# Fitting an antibody to a staphylococcal KOW motif protein

A lone arginine stands out among the glutamates and hydrophobic side chains on one face of the KOW motif-containing protein from Staphylococcus aureus. That face was the site for an antibody Fv, the paired variable domains of a heavy and a light chain. Every structure and binding outcome here came from computation, and nothing was measured.

Target sequence: LKQMGLKEKRIDVQLEVGEQVRIKSAPFANQVGEVQEIETDKFKLTALVDMFGRETPVEVEFDQIENL

Starting antibody: VH: QVQLVQSGAEMKKPGSSVKVSCKASGGTYRSYIIDWVRQAPGQGLEWMGGILLVRDKPKYAEKFQGRLTITADRATNTAYMELSSLRFEDTAIYYCARAGTSIDSFGALAYWGQGTLVTVSS VL: DIVMTQSPLSLPVTPGEPASISCRSNQSLPSENAPVGLNWYLQRPGQSPQVLIYFASNRAPGVPDRFSGSGSGTDFTLKISRVEAEDVGVYYCMQIFQEPYTFGPGTKVDIK

Structure prediction before any mutation:
Amino acid sequence: LKQMGLKEKRIDVQLEVGEQVRIKSAPFANQVGEVQEIETDKFKLTALVDMFGRETPVEVEFDQIENL
Amino acid sequence: QVQLVQSGAEMKKPGSSVKVSCKASGGTYRSYIIDWVRQAPGQGLEWMGGILLVRDKPKYAEKFQGRLTITADRATNTAYMELSSLRFEDTAIYYCARAGTSIDSFGALAYWGQGTLVTVSS
Amino acid sequence: DIVMTQSPLSLPVTPGEPASISCRSNQSLPSENAPVGLNWYLQRPGQSPQVLIYFASNRAPGVPDRFSGSGSGTDFTLKISRVEAEDVGVYYCMQIFQEPYTFGPGTKVDIK
């Protein structure tokens, strides 16, 4: 089975600084933020979310966001 | 644990300037908002302005435009405020505060420095 | 600027009794598309302010459940269900909807 040469297709969600993500978690569900820092080894990132006209950093875990 | 440590008390004369530092420790992110809030003796709290470190983008309350400069050094996780043309009524405790970044609380001033007393007297 | 007011300005309390502090803004603070930008702080004697409530009703981590916040629009309330001696200090509301951000004048809570 391993000799097929067909590797398991690995779908990596690659997040880069400058990309947009949507927050899934309450109370700010559906807010969009721009990724500023990524801690891949801790599965979290900091995004800038527009709060009343002020860019505001928020730390979120990868399971709290989705790619746009 | 996040701590904000401010520079020490200052004695200043009218017409001079003061520069107060605020160093964040225990945190590694460079995306902070650092705000400055002052409190005159026996008085309430007054927001002066703040800075988004990652953008190096200060904002000022209109009252302080022209006298207040907020800067940051991202390499050292340190924010600064400088208030010029000091008056007797600028005597106050000056606090730095960092906005919280958790999904539940971001934007609120969650972490406060110990305060820096600035006394303006002749 | 958004002007915040508080009542009462001085609140003598008996330990074990409830307390209630009102905060009002001169403009409605929106809440339709985001949590309302209204926070509460306590400054104990000789200390820096500490956040109690963010977004009108959300208790900050480590804040006892005897503290609760409510309100919308222009009217907001902080309640302490049973005042304890450590609750002495000055309570401030703060709006973060519109720059310049502004605090209420404070409510000084003291033991009778």

Residues are numbered sequentially along each chain, not by a standard antibody scheme. In the starting model, the arginine, target R54, formed a salt bridge with heavy-chain D35 and lay against heavy-chain I33 and light-chain Y101. Of the antibody's binding loops, or CDRs, H1 reached target E37 and E39, while H3 ran alongside the strand carrying target P57 and E59. The light chain covered the loops bearing target F28 and F52.

Each round made two changes to the current lead, the best design up to that point, and was judged against it.

## 1. Heavy-chain L52Y and T101V

Heavy-chain L52Y in CDR-H2 and T101V in CDR-H3 gave a predicted loss. The tyrosine kept the leucine's contact with target L48 but lost target P57. The valine preserved a backbone hydrogen bond to target E59, yet no longer packed against that residue. Valine has a methyl where threonine has a hydroxyl, which may suit a neighboring glutamate less well. The starting design remained the current lead.

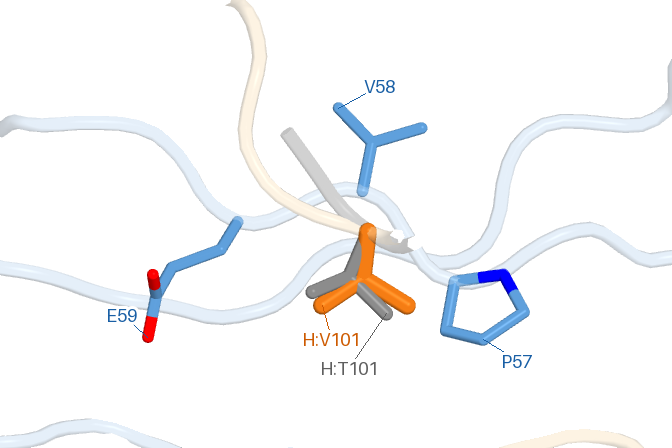
Heavy-chain T101V near target P57, V58 and E59, with the old side chain in gray, the new one in orange and target residues in blue. The close-ups each come from a single predicted structure, whose polar contacts are dashed; the discussion ignores those that don't recur across predictions.

## 2. Heavy-chain R30L and D104G

With heavy-chain R30L and D104G, the antibody was less likely to bind, by the model. Position 30 in CDR-H1 lost its backbone hydrogen bond to target E37, and neighboring heavy-chain Y29 came away from target E37, E39 and E59. Position 104 in CDR-H3 had no lasting contact before or after. Since leucine offers the same backbone atoms as arginine, the loop had probably moved. Neither change was kept.

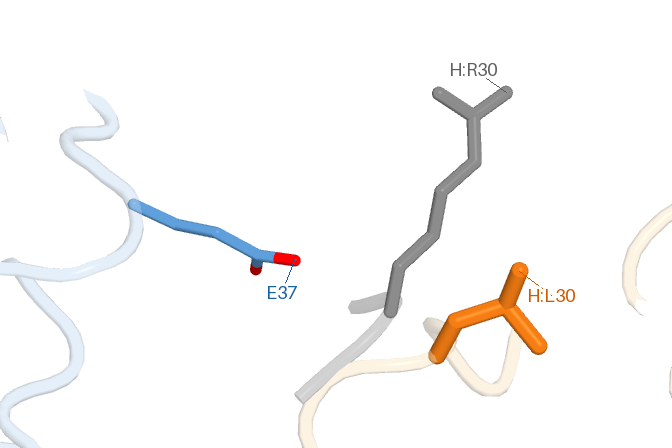
Heavy-chain R30L beside target E37.

## 3. Heavy-chain I103P and F106M

Two CDR-H3 changes, heavy-chain I103P and F106M, brought a predicted gain. The proline gave up the isoleucine's contact with target F28 and only grazed target E59. The methionine kept target F28 and V58, exchanging M51 and T56 for P27, while light-chain I96 picked up target F52. A flexible methionine may fit this hydrophobic patch more easily than a rigid ring, though the contacts offer no clear explanation. Both changes entered the current lead.

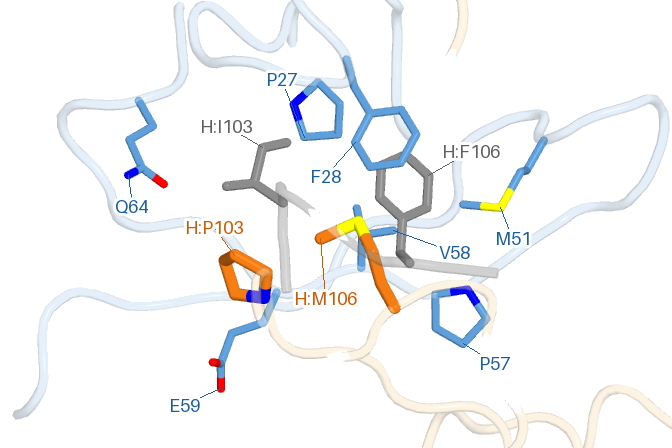
Heavy-chain F106M and I103P among target P27, F28, M51, V58 and E59.

## 4. Heavy-chain Y32N and I33F

Changing CDR-H1 with heavy-chain Y32N and I33F led to a predicted loss. Position 32 merely brushed target P57 in either form. The isoleucine at 33 had spanned target R54, T56 and P57, whereas the phenylalanine reached only R54, perhaps because its flat ring fitted the strand poorly. Light-chain E99 and Y101 gained polar bonds to target R54, but the pair was still dropped.

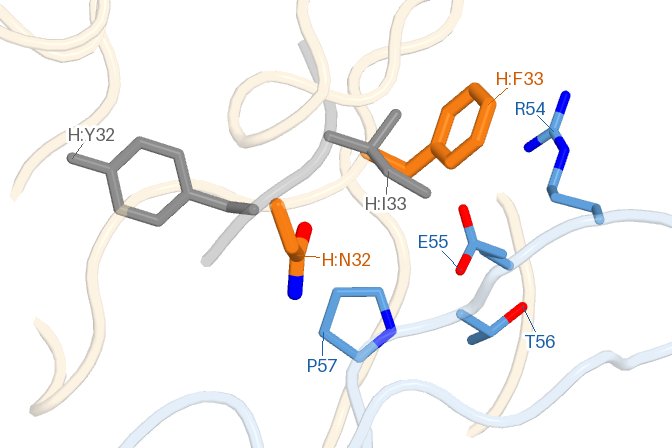
Heavy-chain I33F and Y32N along target R54, E55, T56 and P57.

## 5. Heavy-chain Y29G and light-chain G37R

Heavy-chain Y29G with light-chain G37R caused a large predicted loss. The tyrosine had rested across target E37, E39, L45, T46 and E59, hydrogen bonding to E39. Glycine, with no side chain, held none of them, and heavy-chain R30 and S31 lost their backbone bonds to target E37. The new arginine in CDR-L1 did reach target M51 and F52, so the loosened CDR-H1 seems the likelier cause. The current lead stood.

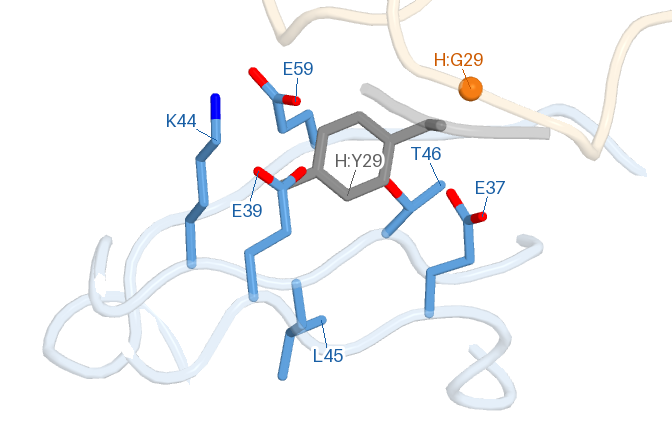
Heavy-chain Y29G with target E37, E39, L45, T46 and E59.

## 6. Heavy-chain R55H and light-chain F55Y

Heavy-chain R55H and light-chain F55Y made binding more likely, by the model. In CDR-H2, salt bridges to target E34 and E55 gave way to faint histidine contacts with target Q36, L48 and E55. In CDR-L2, the ring switched partners from target M51 to F52.

CDR-H3 also gained contacts, with heavy-chain P103 meeting target V58 and heavy-chain M106 adding target M51 and T56. That packing may have outweighed the salt bridges, which often contribute little when exposed to water. Both changes were carried forward.

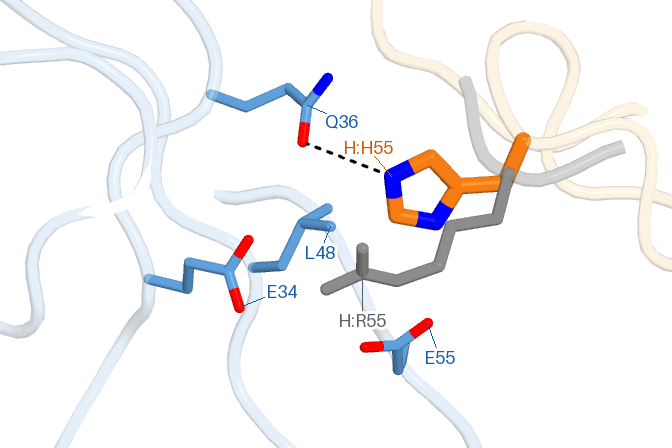
Heavy-chain R55H near target E34, Q36, L48 and E55.

## 7. Heavy-chain S31F and light-chain I96V

Pairing heavy-chain S31F with light-chain I96V produced a large predicted loss. The serine had nestled against target Q36 and E37, hydrogen bonding to E37, and the CDR-L3 isoleucine had touched target F52. Neither replacement held a stable contact. The antibody shifted on the target, and heavy-chain Y29 lost target E37, E39 and T46. Plausibly the phenylalanine was too bulky for the serine's place. Both changes were discarded.

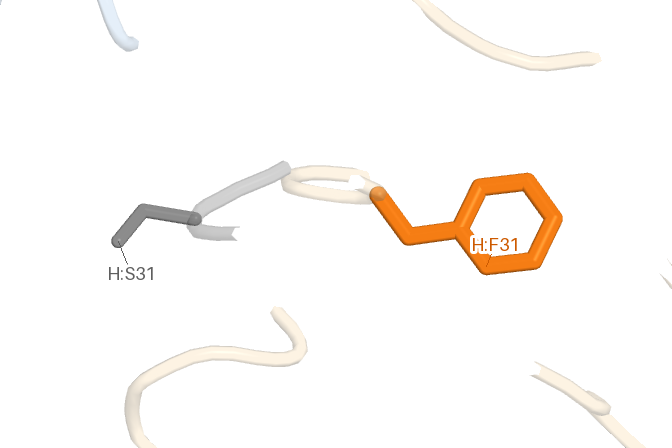
Heavy-chain S31F, with the earlier antibody overlaid on the new pose and no target residues drawn.

## 8. Heavy-chain Y29K and T101S

Heavy-chain Y29K and T101S left the design less likely to bind, by the model. The lysine touched target T46 and formed a salt bridge with target E59, but abandoned E37, E39 and L45. The serine lost the threonine's hydrogen bonds and packing with target E59. A complementary charge apparently could not make up for the broad ring and the threonine together, and the current lead stayed.

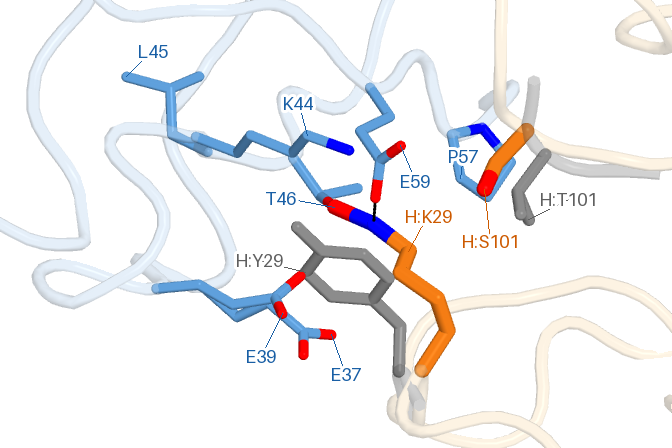
Heavy-chain Y29K and T101S with target E37, E39, T46, P57 and E59.

## 9. Heavy-chain Y29W and light-chain Y101F

Two aromatic swaps, heavy-chain Y29W and light-chain Y101F, came out as a large predicted loss. The tryptophan found no steady partner, suggesting that an aromatic ring alone is not enough at 29. In CDR-L3, the phenylalanine still lay against target R54, but without a hydroxyl it lost the hydrogen bonds to R54 and the backbone of target F52. Either change could have done the damage, and neither survived.

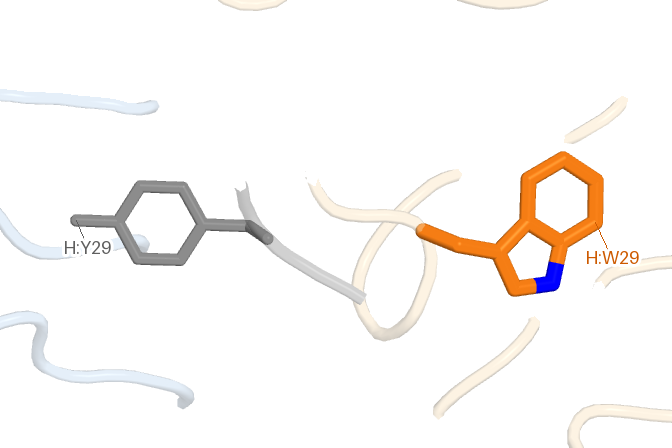
Heavy-chain Y29W, shown without target residues and with the earlier antibody superimposed on the new pose.

## 10. Heavy-chain I33Q and T101H

After heavy-chain I33Q and T101H, binding was far less likely, by the model. The antibody could not be placed reliably, so there were no new contacts to read. The isoleucine had rested on target R54 and P57, and the threonine had bonded to target E59. A polar glutamine and a bulkier histidine may have disturbed two holds on the same strand. The pair was rejected.

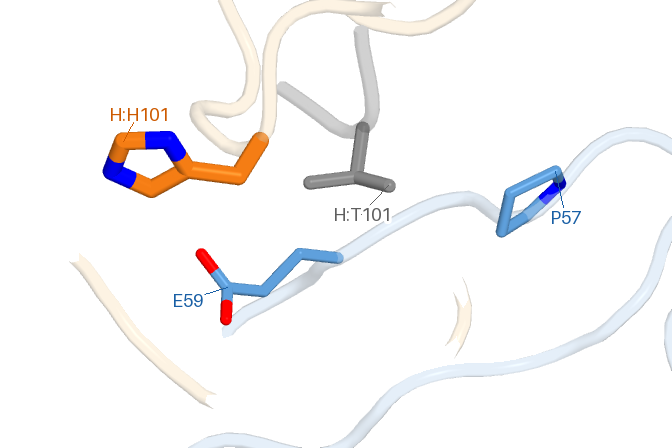
Heavy-chain T101H with target P57 and E59.

## 11. Heavy-chain Y29N and I33Y

For heavy-chain Y29N and I33Y, the result was a predicted loss. The asparagine replaced the ring's broad packing with a hydrogen bond to target T46. The tyrosine at 33 retained target R54 and P57, but heavy-chain L52 lost target P57, and heavy-chain T101 loosened its hold on target E59. A new salt bridge from light-chain E99 to target R54 evidently did not compensate. The current lead was unchanged.

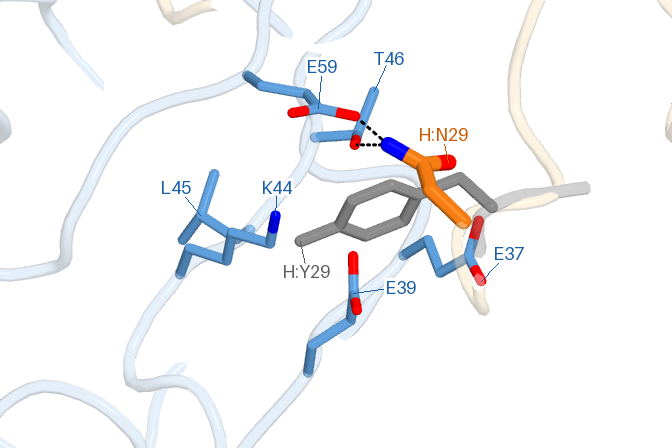
Heavy-chain Y29N beside target E37, E39, L45, T46 and E59.

## 12. Heavy-chain T101Y and light-chain F97Y

Heavy-chain T101Y plus light-chain F97Y meant a large predicted loss. The CDR-H3 tyrosine kept the backbone bond to target E59 and added packing on target P57, but lost the threonine's other hydrogen bond to E59. Light-chain position 97 skimmed target F52 and G53 as before. Meanwhile heavy-chain Y29 slipped off target E37, E39 and T46, possibly crowded by a second ring near E59. Neither change was adopted.

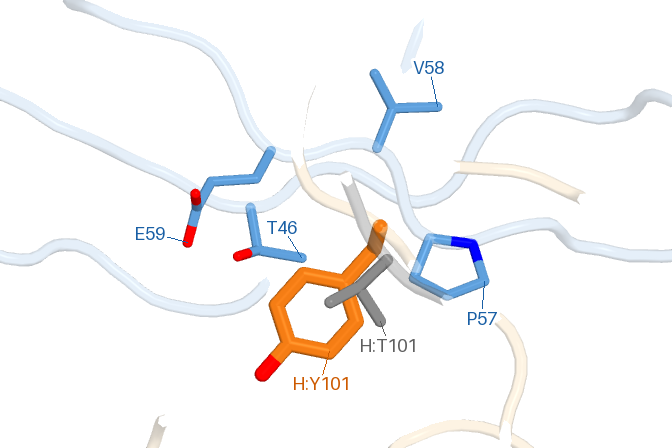
Heavy-chain T101Y near target T46, P57, V58 and E59.

## 13. Heavy-chain D35N and light-chain Y55L

The variant with heavy-chain D35N and light-chain Y55L was far less likely to bind, by the model. No trustworthy arrangement of the complex emerged. Asparagine resembles aspartate in shape but lacks the charge that had paired with target R54, and leucine lacks the ring that had met target F52. Losing the salt bridge is a plausible cause, although the two effects could not be separated. The current lead held.

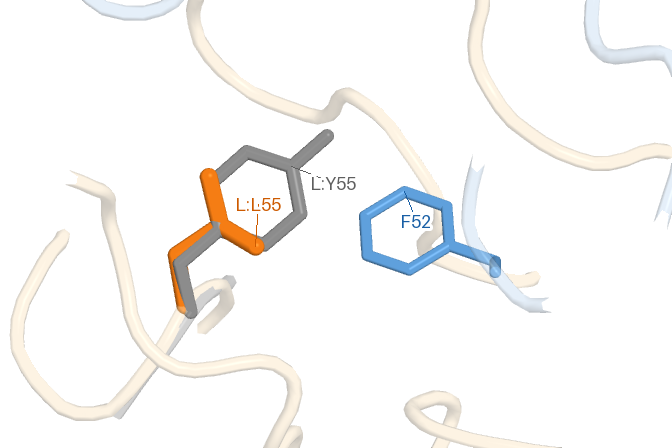
Light-chain Y55L beside target F52, with the variant overlaid on the earlier design's pose.

## 14. Heavy-chain S102T and light-chain A34L

Heavy-chain S102T and light-chain A34L left the prediction essentially level. The CDR-H3 threonine brushed target V58, as the serine had, and also E59. The CDR-L1 leucine touched target M51 just as the alanine did. Both positions seemed to have room for a larger side chain without profiting from it, and the changes were not carried forward.

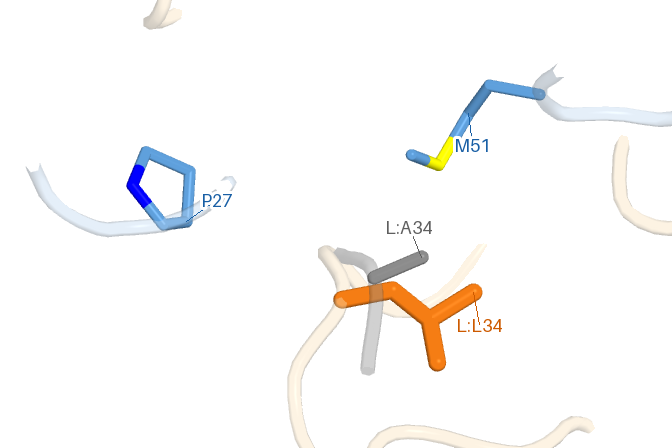
Light-chain A34L near target P27 and M51.

## 15. Heavy-chain Y29H and light-chain Y101L

Combining heavy-chain Y29H with light-chain Y101L gave a large predicted loss. The histidine hydrogen bonded to target E59 but did not reproduce the tyrosine's packing, and heavy-chain S31 lost its bonds to target E37. The leucine stayed against target R54 without the hydrogen bonds to it or to target F52. As in round 9, both tyrosines went at once, leaving their shares of the loss unknown. The pair was set aside.

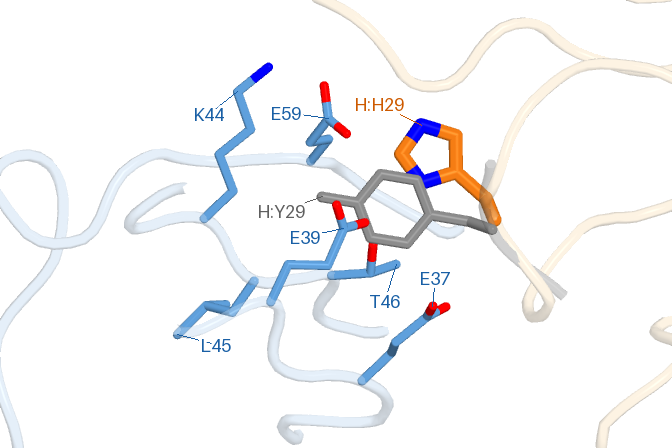
Heavy-chain Y29H among target E37, E39, L45, T46 and E59.

## 16. Heavy-chain S31A and light-chain F97T

Heavy-chain S31A and light-chain F97T lowered the modelled likelihood of binding. The alanine lost the serine's hydrogen bonds to target E37, and heavy-chain Y29 and R30 also let go of that glutamate. The light-chain threonine actually met target F52 more closely than the phenylalanine had. This hints that the serine's hydroxyl helped seat CDR-H1. The current lead kept both original residues.

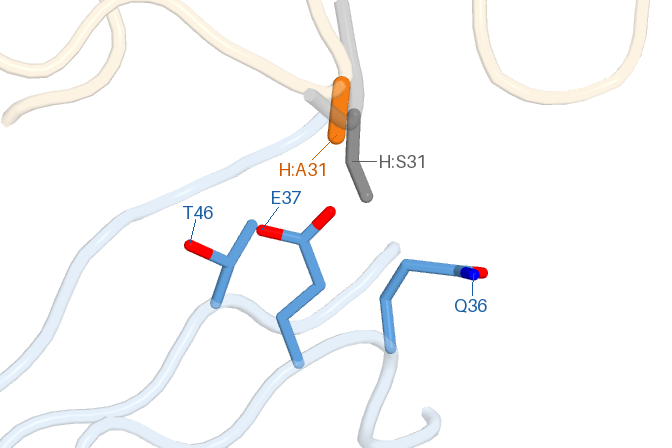
Heavy-chain S31A with target Q36, E37 and T46.

## 17. Heavy-chain G100S and P103F

In CDR-H3, heavy-chain G100S and P103F delivered a predicted gain. Position 100 only grazed target P57 either way. At 103, the proline had touched target V58, whereas the phenylalanine spread across target I23, S25, A26, P27, F28 and V60. Covering this mostly nonpolar patch is a likely explanation, though the serine may have helped shape the loop. Light-chain E99 also came against target R54. Both changes joined the current lead.

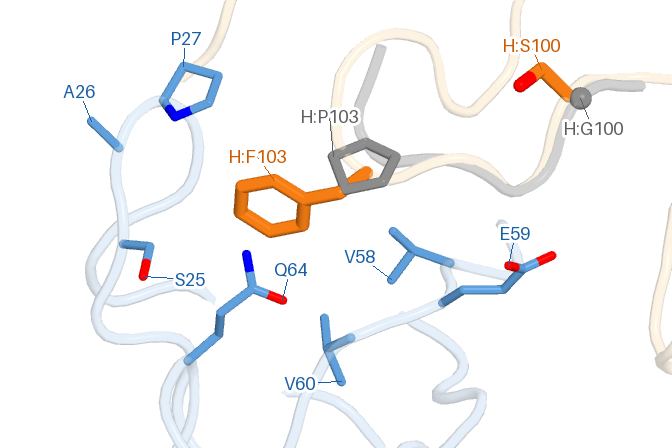
Heavy-chain P103F and G100S with target S25, A26, P27, V58, E59 and V60.

## 18. Heavy-chain L52Y and light-chain F97R

Heavy-chain L52Y with light-chain F97R resulted in a large predicted loss. The contacts do not explain it. The tyrosine kept target L48 and P57 and added a hydrogen bond to target Q36, while the arginine skimmed target F52 and G53 much as the phenylalanine had. L52Y was also part of the predicted loss in round 1, but it was never tried alone. Neither change was kept.

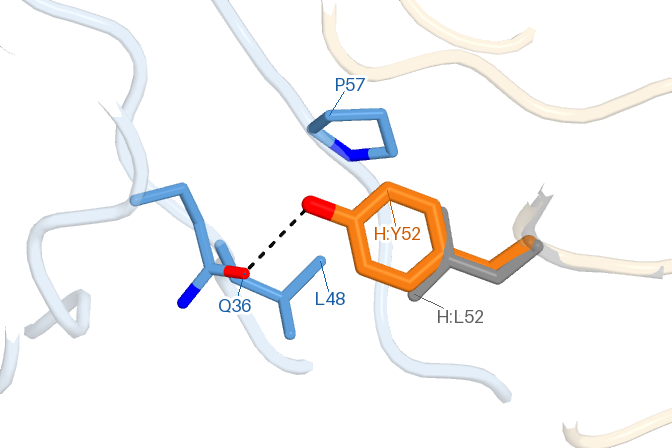
Heavy-chain L52Y near target Q36, L48 and P57.

## What this target wants from a binder

The best design came from round 17 and was far more likely to bind than the start, by the model. It carried heavy-chain R55H, G100S, I103F (by way of proline) and F106M, plus light-chain F55Y.

Final sequence: VH: QVQLVQSGAEMKKPGSSVKVSCKASGGTYRSYIIDWVRQAPGQGLEWMGGILLVHDKPKYAEKFQGRLTITADRATNTAYMELSSLRFEDTAIYYCARASTSFDSMGALAYWGQGTLVTVSS VL: DIVMTQSPLSLPVTPGEPASISCRSNQSLPSENAPVGLNWYLQRPGQSPQVLIYYASNRAPGVPDRFSGSGSGTDFTLKISRVEAEDVGVYYCMQIFQEPYTFGPGTKVDIK

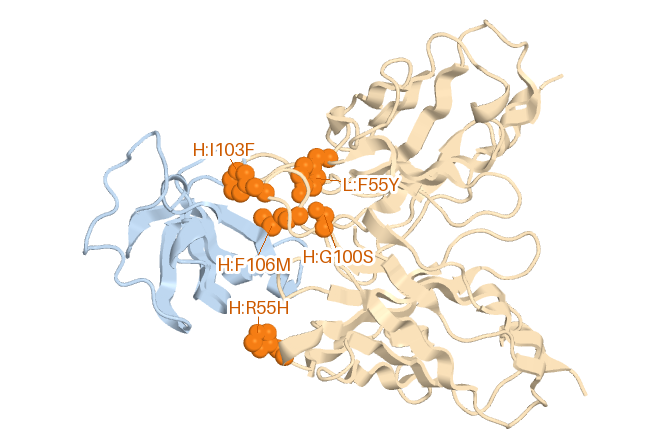
The whole final complex, with the target in pale blue, the antibody in pale orange and side chains that differ from the start as orange spheres.

The predictions favor closely fitted polar contacts along the target's strands. On the acidic side, that means heavy-chain Y29 lying across target E37, E39, T46 and E59, a small heavy-chain S31 bonding to target E37, and heavy-chain T101 pairing with target E59. Around target R54, they favor the negative charge of heavy-chain D35, the branched hydrophobic heavy-chain I33, and the ring and hydroxyl of light-chain Y101.

Over the target's hydrophobic surface, they favor an aromatic ring at heavy-chain 103, a flexible methionine at 106 and leucine at 52, with light-chain Y55 and I96 against target F52. The salt bridges from heavy-chain position 55 appeared dispensable.

The predictions argue against replacing heavy-chain Y29 or T101, adding bulk at heavy-chain 31, 33 or 52, neutralizing heavy-chain D35, or removing the hydroxyl from heavy-chain S31 or light-chain Y101. Because changes always came in pairs, each preference is an inference, best supported at heavy-chain 29, 33 and 101, where several different replacements all accompanied predicted losses.